Target (RXLR phytopathogen effector protein WY-domain domain-containing protein, from Alphaproteobacteria; possibly one domain of it): MSRARLLTLAARYVWWNPPEKVLSDQLDKLTVNVMEMGTWEDAGALLAEIGRDRFLAVLKAPPAGAISSKSLAFWHYRLGLPGDPPKASKRVFQ
Starting binder (an antibody Fv; heavy chain HC, light chain LC): VH: EVQLVESGGGLVKPGGSLKLSCAASGFTFSSYIMSWVRQSPEKRLEWVATILQDGNLKYYPDSVKGRFTISRDNAKNTLYLQMSSLRSDDTAIYYCTRGLEGYSPLAYWGQGTILTVSS VL: DIVVTQSPKFMSTSAGDRVSITCKARQDIDDGLNWYQQKPGQSPKLLIYRASNRFTGVPDRFTGSGSGTDFTLTISSVQSEDVADYFCQQSDELPLTFGAGTKLELK

Computed backbone of the complex, before any changes:
């Protein structure tokens, strides 16, 4: 039940990889993409299924180029954190 | 049989706009992620856009973000690419692509439509 | 962006020969590499996905191998219809990126 929901989120938000691989190896990538691009419903579902720890990890060390300052601020307050929200880092092109 | 037929290419001056279309048939269009990939005159391939099944999520590389908009009309089985602020380095053959079921590499490709951006 | 580098750029071979084309990624992409064939005047066609899986209708003489950073497309006995450009493409991260291509010719 919950695995099928997670596979659906993986196929939607990390569509360039097989959903099973996303869940086994790339759950942090799924989390940051849902935080940046997810609907209210999808973000709530992911949060309910995996808990808040991965969301908090993104806030503490935002991946460069993956998440905007708006999304970081939204999630900072949504998760009830004190102080100022983190700022996004620019992606270094290679 | 999967068929993807692109149209709408042409000659455009720098700064101009153009909308490409891709007519899809032989599969349930609304069930698949769709993409655009372009090929330069030097034959370099570049992914330029992907749109998810319901059209609500769209992805672009930095080279076209803010200038190109991918869209789809699932009732008409048609994929679109709206291009604006065109530059000479946007000159390419533009291919419509469909992913695999349940996994989305660039599996099926149309014949392409040619965009030339020149003064 | 994950750069993938193909070698060689050009290959001239005889029918029946075994040939290999390599693709190197700048970072570990696990099995996230695909191979495409583009015959003259045609659009690209998928040959191999996820490093080693042949796409539907692809002849057995095409074999993909490798993982991590080093990948190989092998044609065990080149046929005249295999004259084409060959491209690798990584799908481990966005943006999806392609190699510069390898042109295969017959002598």
């Amino acid at each position: 039940m919950s695995r099928a929901r997670l596979l659906t989120l993986a196929a939607r938000y990390v569509w360039w990889n097989p959903p099973e691989k996303v869940l086994s190896d790339q759950l942090d990538k799924l989390t940051v993409n849902v935080m940046e691009m997810g609907t209210w419903e999808d973000a709530g579902a992911l949060l309910a299924e995996i808990g808040r720890d991965r969301f908090l990890a993104v806030l503490k060390a935002p991946p460069a180029g993956a998440i905007s300052s708006k999304s970081l601020a939204f999630w900072h307050y949504r998760l009830g954190l004190p102080g100022d929200p983190p700022k996004a880092s620019k992606r270094v092109f290679q | 049989e999967v068929q993807l037929v692109e149209s709408g290419g042409g000659l455009v001056k720098p700064g101009g706009s153009l909308k490409l279309s891709c007519a899809a048939s032989g599969f349930t269009f609304s069930s698949y992620i769709m993409s655009w990939v372009r090929q330069s005159p030097e034959k370099r391939l570049e992914w330029v856009a992907t749109i998810l099944q319901d059209g609500n999520l769209k992805y672009y590389p930095d080279s076209v973000k803010g200038r190109f908009t991918i869209s789809r009309d699932n009732a008409k089985n048609t994929l679109y690419l709206q291009m604006s602020s065109l530059r000479s380095d946007d000159t390419a053959i533009y291919y419509c692509t469909r992913g695999l079921e349940g996994y989305s590499p660039l599996a099926y490709w149309g014949q392409g439509t040619i965009l030339t951006v020149s003064s | 962006d994950i750069v993938v580098t193909q070698s060689p750029k050009f290959m001239s071979t005889s029918a029946g020969d075994r040939v290999s084309i390599t693709c190197k990624a700048r970072q570990d992409i696990d099995d996230g590499l695909n191979w495409y064939q583009q015959k003259p005047g045609q659009s690209p066609k998928l040959l191999i996905y996820r490093a080693s899986n042949r796409f539907t209708g692809v002849p057995d003489r095409f074999t993909g191998s490798g993982s991590g950073t080093d990948f190989t497309l092998t044609i065990s006995s080149v046929q005249s219809e295999d004259v084409a450009d060959y491209f690798c493409q990584q799908s481990d991260e966005l943006p999806l990126t392609f190699g510069a291509g390898t042109k295969l010719e017959l002598k």

Every structure here is modelled, and every effect on binding is a computed interface score rather than a laboratory result. Numbering runs sequentially along each chain. Binder residues carry HC or LC; residues without a chain label belong to the target.

The site centers on an exposed loop, W15 to P18, flanked by helical residues R12, Y13, K21, D25, K29 and M37. In the starting model, W15 sits among HC I33, W47, T50, L52 and Y59 and LC L94 and L96. Around this aromatic center, HC D54 pairs with R12, LC D30 and D31 pair with K21, and HC L57 lies against R12, Y13 and M37. HC Y103 rests on P18. The backbone of LC D92 hydrogen-bonds to W16, N17 and K29.

Each trial is made on the baseline, the best design so far.

## Trial 1

The mutations are HC L52→I + HC Y59→W, both in CDR-H2. L52 contacts R12 and W15; Y59 contacts W15 and M37. It is this pair that is being evaluated, and the resulting binder is predicted to be a tighter binder of the target than the baseline. I52 keeps R12 but loses W15, while W59 holds W15 and M37 and adds W16. The larger aromatic surface of tryptophan probably suits this tryptophan-rich patch. Both mutations enter the baseline.

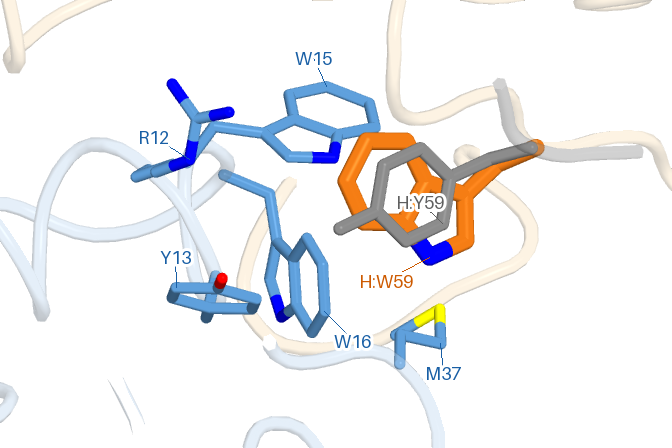
HC Y59→W near R12, Y13, W15, W16 and M37, with the old side chain in gray, the new one in orange and the target's residues in blue. The close-ups each come from a single predicted structure, whose polar contacts are dashed; the description keeps to bonds found in a majority of the models.

## Trial 2

The mutations are HC N56→W in CDR-H2 + HC G102→S in CDR-H3. N56 has no lasting contact with the target, and G102 only grazes N17, P18 and P19. There is reason to expect, from the model, that HC N56→W + HC G102→S makes binding to the target neither stronger nor weaker. W56 now rests against T39, while S102 just brushes P19. One new contact at the rim is perhaps too little to matter. The baseline stays as it is.

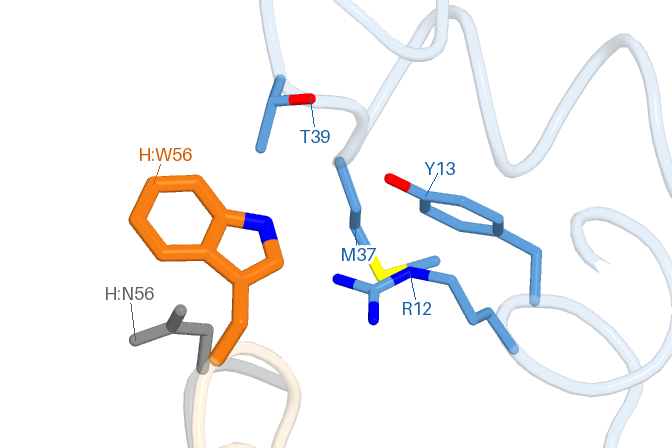
HC N56→W, drawn with R12, Y13, M37 and T39.

## Trial 3

Three light-chain mutations come together: LC R50→P in CDR-L2, with LC D92→S + LC L94→A in CDR-L3. R50 lies against P18, the D92 backbone hydrogen-bonds to W16 and N17, and L94 covers W15 and W16.

Entry type: variant. Change: LC R50→P + LC D92→S + LC L94→A. Verdict: predicted destabilizing for binding.

P50 loses its contact, S92 keeps only the W16 bond, and A94 keeps only W16. HC Y103 gains W16 and N17, and the backbone of HC S104 bonds to that of W15, but HC P105 leaves W15. Alanine's small side chain probably covers too little of the aromatic loop. The baseline is unchanged.

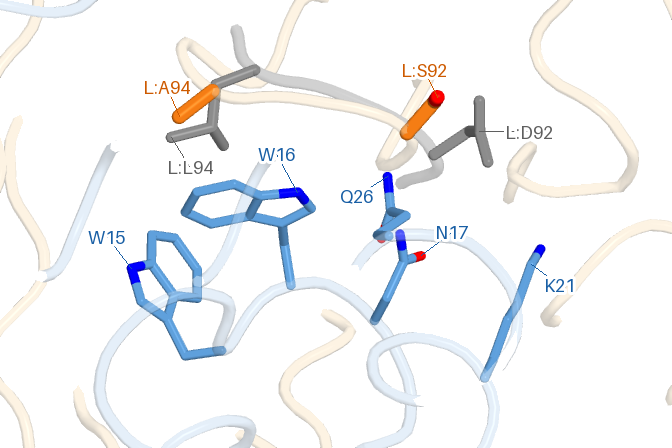
LC D92→S and LC L94→A beside W15, W16, N17, K21 and Q26.

## Trial 4

The mutations are HC I52→D in CDR-H2 + HC Y103→D in CDR-H3. I52 rests on R12, and Y103 rests on P18. The HC I52→D + HC Y103→D variant's engagement with the target likely fades, according to the model. Both aspartates are left with only glancing contact to the same residues. At position 103, a small charged group is probably a poor substitute for an aromatic ring against proline. The D52 charge is opposite to that of R12, yet no salt bridge appears. The baseline stands.

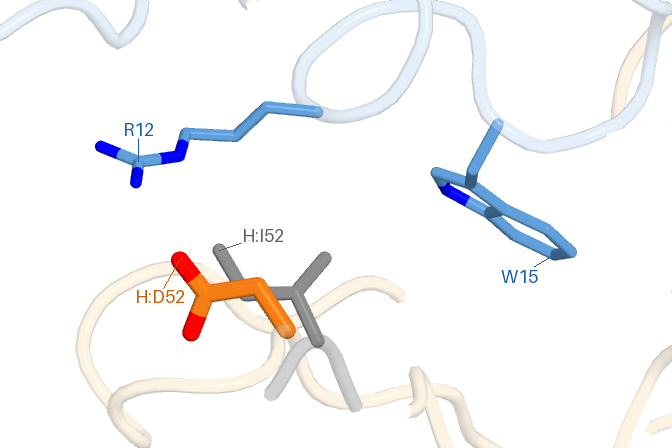
HC I52→D, shown with R12 and W15.

## Trial 5

The mutations are HC W59→N + LC D92→S. W59 spans W15, W16 and M37; the D92 backbone hydrogen-bonds to W16 and N17. Let's talk about HC W59→N + LC D92→S: it is predicted to hurt binding to the target. N59 hydrogen-bonds to W15 and still touches it, but gives up W16 and M37. S92 keeps both backbone bonds, and HC I52 gains contact with W15. The likely cost is the lost aromatic surface at 59, which one polar bond does not appear to repay. The baseline does not change.

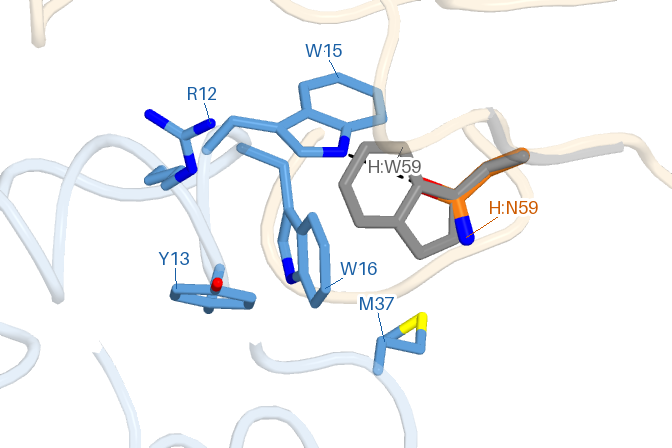
HC W59→N among R12, Y13, W15, W16 and M37.

## Trial 6

The mutations are HC L57→F + HC Y103→D + LC D92→S. L57 contacts R12, Y13 and M37; Y103 contacts P18; the D92 backbone bonds to W16 and N17. What this trio does, basically, is reduce predicted binding by a wide margin. The model gives no reliable placement for the binder, so the new contacts cannot be read. The bulk of phenylalanine at 57 and the lost aromatic ring at 103 are both plausible contributors, but the trial cannot separate them. The baseline is kept.

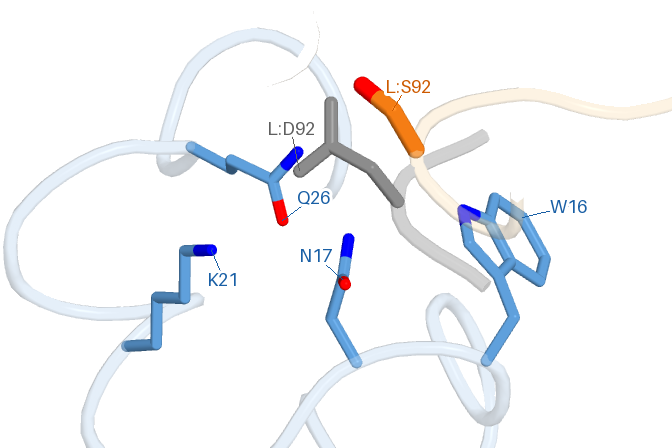
LC D92→S near W16, N17, K21 and Q26.

## Trial 7

The mutations are HC T50→V + HC W59→S + HC P105→A. All three old residues contact W15, and W59 also reaches W16 and M37. It is this trio that is being evaluated, and the resulting binder is predicted to be a much looser binder of the target than the baseline. Again no dependable arrangement emerges, so individual contacts say nothing. Serine is far smaller than tryptophan, and lost coverage of W15 is a reasonable suspect. The baseline remains.

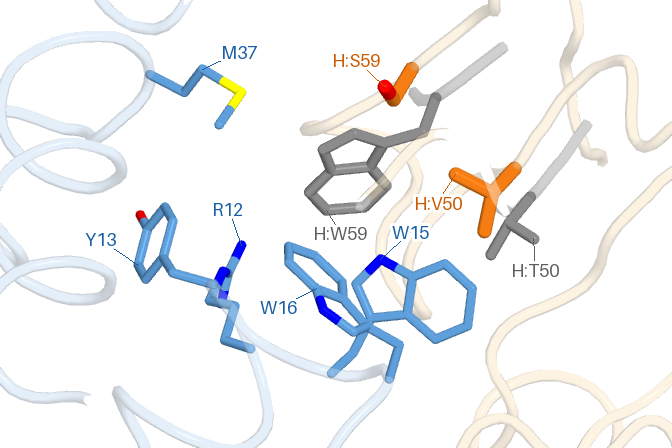
HC W59→S and HC T50→V around R12, Y13, W15, W16 and M37.

## Trial 8

The mutations are HC L57→P + LC D92→N. L57 contacts R12, Y13 and M37, and the D92 backbone hydrogen-bonds to W16 and N17. There is reason to expect that HC L57→P + LC D92→N makes predicted binding to the target neither stronger nor weaker. P57 keeps all three neighbors, and N92 keeps both bonds. HC I52 also reaches W15, and the backbone of HC N56 bonds to R12. Proline is compact and nonpolar, which probably lets it stand in for leucine here. The baseline holds.

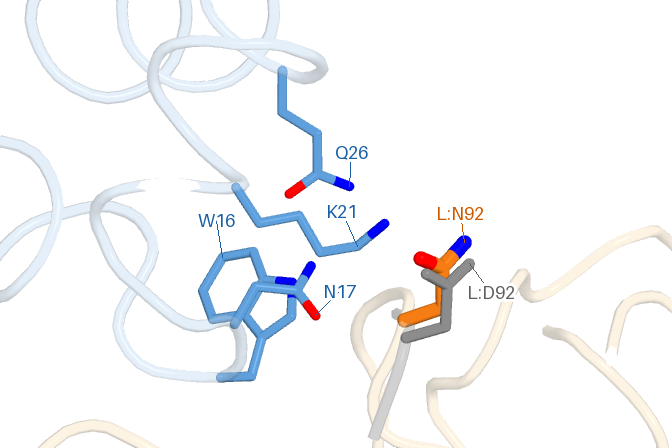
LC D92→N with W16, N17, K21 and Q26.

## Trial 9

The mutations are HC G102→F in CDR-H3 + LC L96→F in CDR-L3. G102 only skims N17, P18 and P19, while L96 lies against W15.

Entry type: variant. Change: HC G102→F + LC L96→F. Verdict: predicted neutral for binding.

F102 has slight contact with P19 alone. F96 keeps W15 and adds W16, but HC W47 loses its contact with W15. The gain and the loss around the aromatic loop may roughly cancel. The baseline is not replaced.

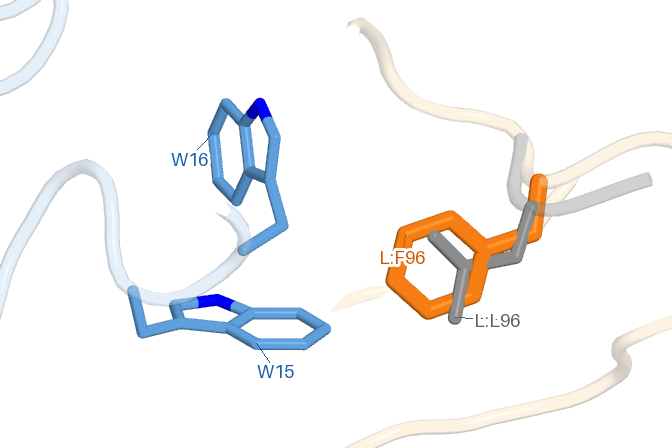
LC L96→F against W15 and W16.

## Trial 10

The mutations are HC N56→Y + HC G99→M + LC E93→D. N56 and G99 have no steady target contact, and E93 only grazes W16. The variant's engagement with the target likely intensifies, by the model's estimate. The Y56 side chain hydrogen-bonds to the backbone of M37 and rests against T39, M99 reaches W15, and D93 forms a salt bridge with K29. Three idle positions now contribute, which plausibly explains the gain, though no one mutation can be credited. All three join the baseline.

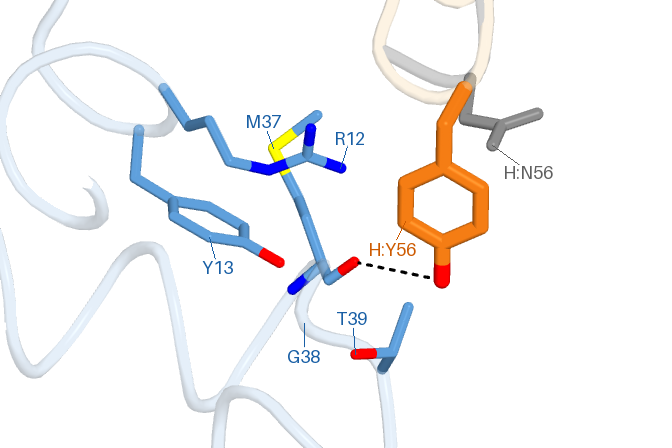
HC N56→Y beside R12, Y13, M37, G38 and T39.

## Trial 11

The mutations are HC T50→L + LC D93→Y. T50 contacts W15, and D93 pairs with K29. Let's talk about HC T50→L + LC D93→Y: it is predicted to hurt binding to the target badly. The model settles on no trustworthy pose, so the contacts offer no explanation. Tyrosine lacks the negative charge that pairs with K29, and leucine is bulkier than threonine; either could matter. The baseline stays in place.

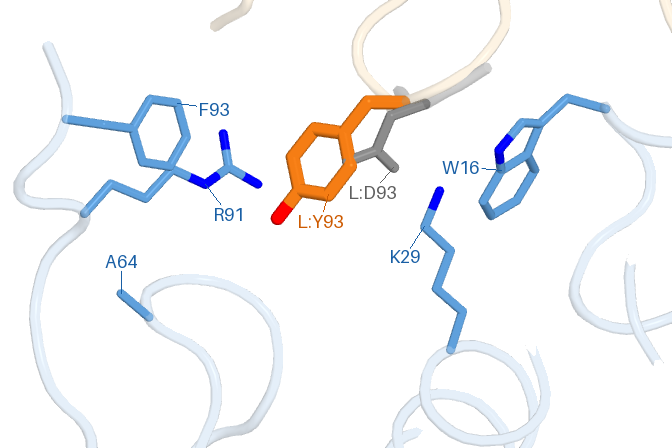
LC D93→Y near W16, K29, A64, R91 and F93.

## Trial 12

The mutations are HC Y103→M + HC S104→L + LC D93→V. In the baseline, Y103 touches N17 and P18, S104 touches W16, and D93 pairs with K29. What these three do, basically, is reduce predicted binding. M103 shifts to P19, L104 has no steady contact, and V93 only skims W16. LC D30 also loses its side-chain packing against K21. Uncharged valine cannot replace the salt bridge to K29, which is probably part of the loss. The baseline is retained.

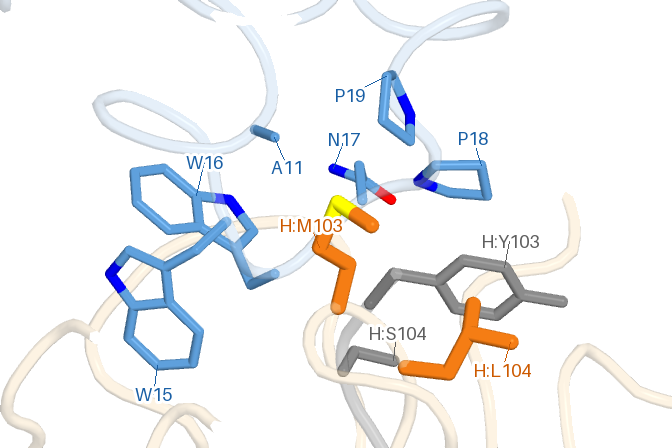
HC Y103→M and HC S104→L around A11, W15, W16, N17, P18 and P19.

## Trial 13

The mutations are HC S104→R + LC D30→A. S104 contacts W16. D30 packs against K21 and forms a salt bridge with it, although it also lies near the like-charged D25. It is this pair that is being evaluated, and the resulting binder is predicted to be a looser binder of the target than the baseline. The R104 side chain hydrogen-bonds to the W15 backbone and covers W15 and W16, and HC D62 gains F93. A30 merely brushes K21. The lost charge pair likely outweighs these gains. The baseline is unaltered.

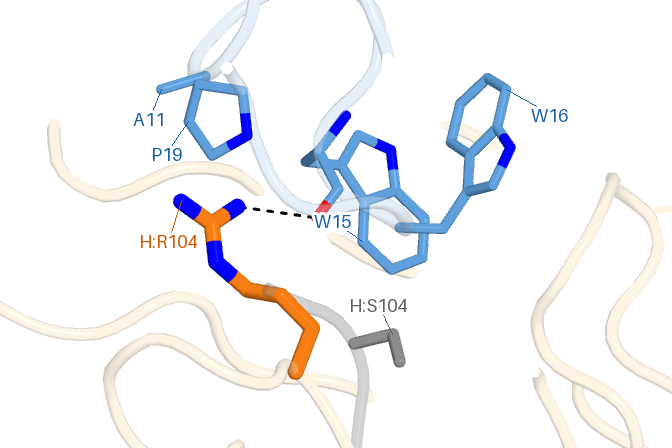
HC S104→R with A11, W15, W16 and P19.

## Trial 14

The mutations are HC L57→F + LC L94→I. L57 contacts R12, Y13 and M37; L94 contacts W15 and W16. There is reason to expect that HC L57→F + LC L94→I makes predicted binding to the target much weaker. No reliable pose results, so the contacts cannot show why. Phenylalanine may be too large for the space that leucine fills at 57, but the change at 94 could also contribute. The baseline persists.

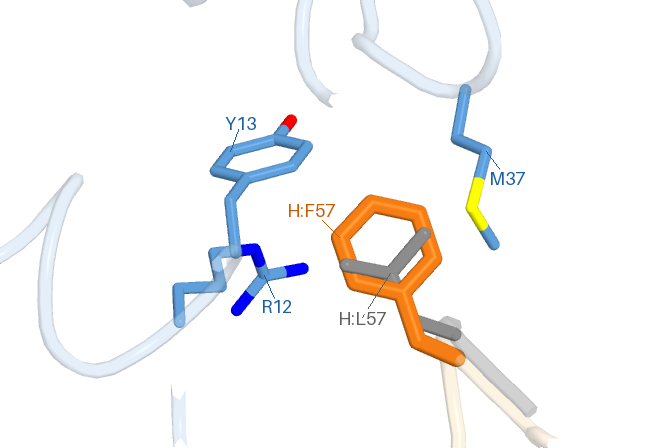
HC L57→F facing R12, Y13 and M37.

## Trial 15

The mutations are HC I52→D + HC L57→F + LC P95→F. I52 contacts R12; L57 contacts R12, Y13 and M37; P95 has only a light touch on R91.

Entry type: variant. Change: HC I52→D + HC L57→F + LC P95→F. Verdict: predicted strongly destabilizing for binding.

The model cannot place this binder with confidence either. Added bulk at 57 is again a possible cause, but the three effects cannot be untangled. The baseline carries on.

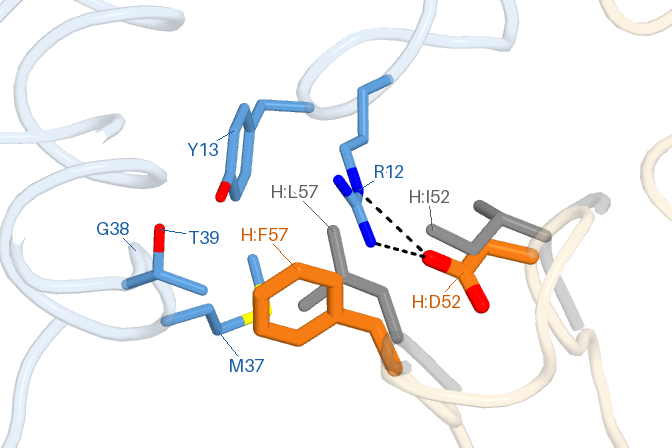
HC L57→F and HC I52→D near R12, Y13, M37, G38 and T39.

## Trial 16

The mutations are HC S104→P + LC D92→L. S104 touches W16. In the current baseline, the D92 backbone bonds to W16, N17 and K29, and its side chain pairs with K21. The variant's predicted engagement with the target likely intensifies. P104 has no steady contact, and L92 keeps the backbone bonds to W16 and N17 but not the K29 bond or the salt bridge. HC Y103 gains W16, the LC S91 side chain bonds to the W16 backbone, and HC D62 loses its salt bridge with R91. Proline may help by stiffening its loop, though the contacts do not settle it. Both mutations enter the baseline.

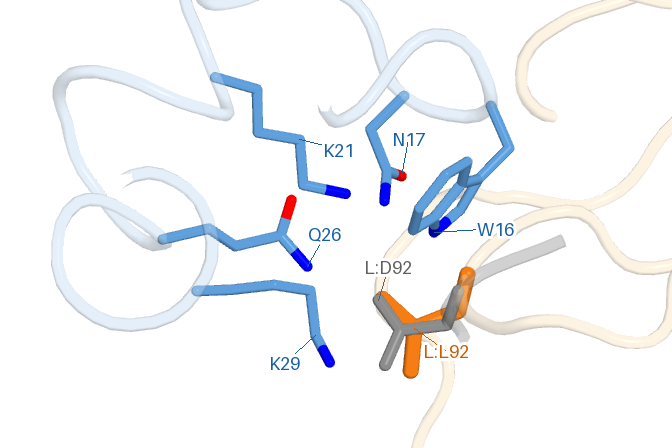
LC D92→L among W16, N17, K21, Q26 and K29.

## Trial 17

The mutations are HC I52→Y + HC P105→L. I52 contacts R12, and P105 contacts W15. Let's talk about HC I52→Y + HC P105→L: it is predicted to hurt binding to the target severely. Y52 still meets R12, but L105 has no steady contact. HC W47 loses W15, HC D54 loses its salt bridge with R12, and HC Y56 loses its bond to M37. HC L57 gains R12, and HC P104 gains W16 and N17. The larger tyrosine may disturb its neighbors. The baseline survives.

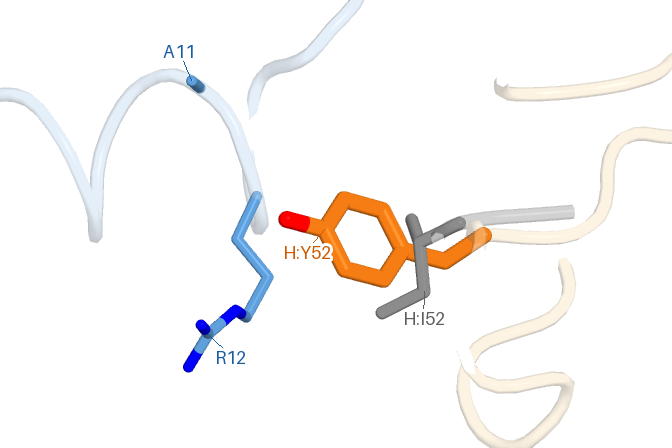
HC I52→Y with A11 and R12.

## Trial 18

The mutations are HC T50→D + LC L96→M. Both old residues contact W15. What HC T50→D + LC L96→M does, basically, is reduce predicted binding sharply. D50 still touches W15, but M96 has no steady contact. HC P105 leaves W15, and LC S91 loses its bond to W16, while HC P104 gains W15 and W16. A charged group against the aromatic W15 is probably unfavorable. The baseline stays as it was.

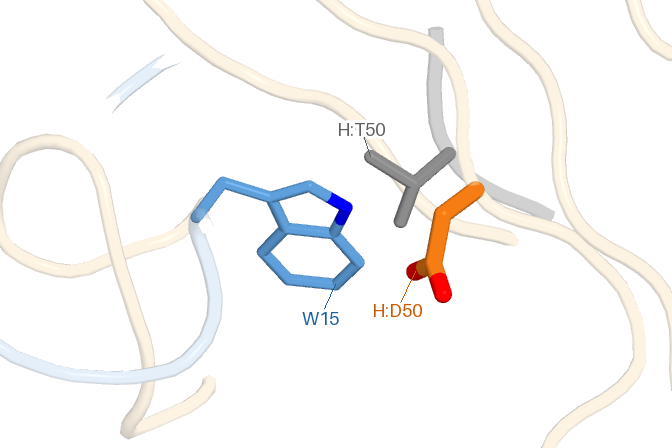
HC T50→D against W15.

The best design overall is therefore the one from trial 16, with a large predicted improvement over the start. It carries HC L52→I, N56→Y, Y59→W, G99→M and S104→P, and LC D92→L and E93→D.

Final binder: VH: EVQLVESGGGLVKPGGSLKLSCAASGFTFSSYIMSWVRQSPEKRLEWVATIIQDGYLKWYPDSVKGRFTISRDNAKNTLYLQMSSLRSDDTAIYYCTRMLEGYPPLAYWGQGTILTVSS VL: DIVVTQSPKFMSTSAGDRVSITCKARQDIDDGLNWYQQKPGQSPKLLIYRASNRFTGVPDRFTGSGSGTDFTLTISSVQSEDVADYFCQQSLDLPLTFGAGTKLELK

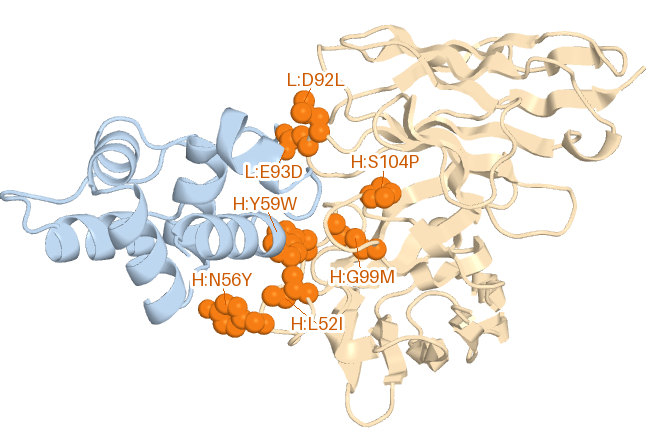
The whole final complex, with the target in pale blue, the binder in pale orange and the side chains that differ from the start as orange spheres.

## What this target wants from a binder

The predictions favor a close-fitting pocket around W15 and W16, ringed by charges. Every trial combines mutations, so each lesson below is a lean, not proof.

Around the tryptophans, HC 59 favors a broad aromatic: tryptophan is in the best design, while asparagine and serine appear only in losing combinations. HC T50, HC P105 and LC L94 are best left alone, since every replacement tried there sits in a losing set. LC L96 tolerates phenylalanine in one neutral pair, but methionine accompanies a large loss. HC M99 adds contact with W15.

Beside R12, Y13 and M37, HC 57 wants a compact nonpolar side chain. Leucine works and proline looks tolerable, whereas phenylalanine recurs in three large losses with different partners. HC 52 favors isoleucine over aspartate or tyrosine. HC Y56 offers both a hydrogen bond and contact with T39.

At the charged edge, the model favors acids at LC 30 and 93, facing K21 and K29. LC 92 need not be acidic: its backbone does the lasting work, and leucine is in the best design. At HC 103, tyrosine is favored over aspartate or methionine, and at 104, proline over leucine or arginine.

The things to avoid are bulk at HC 57, charge beside W15, and loss of the acids that face the lysines.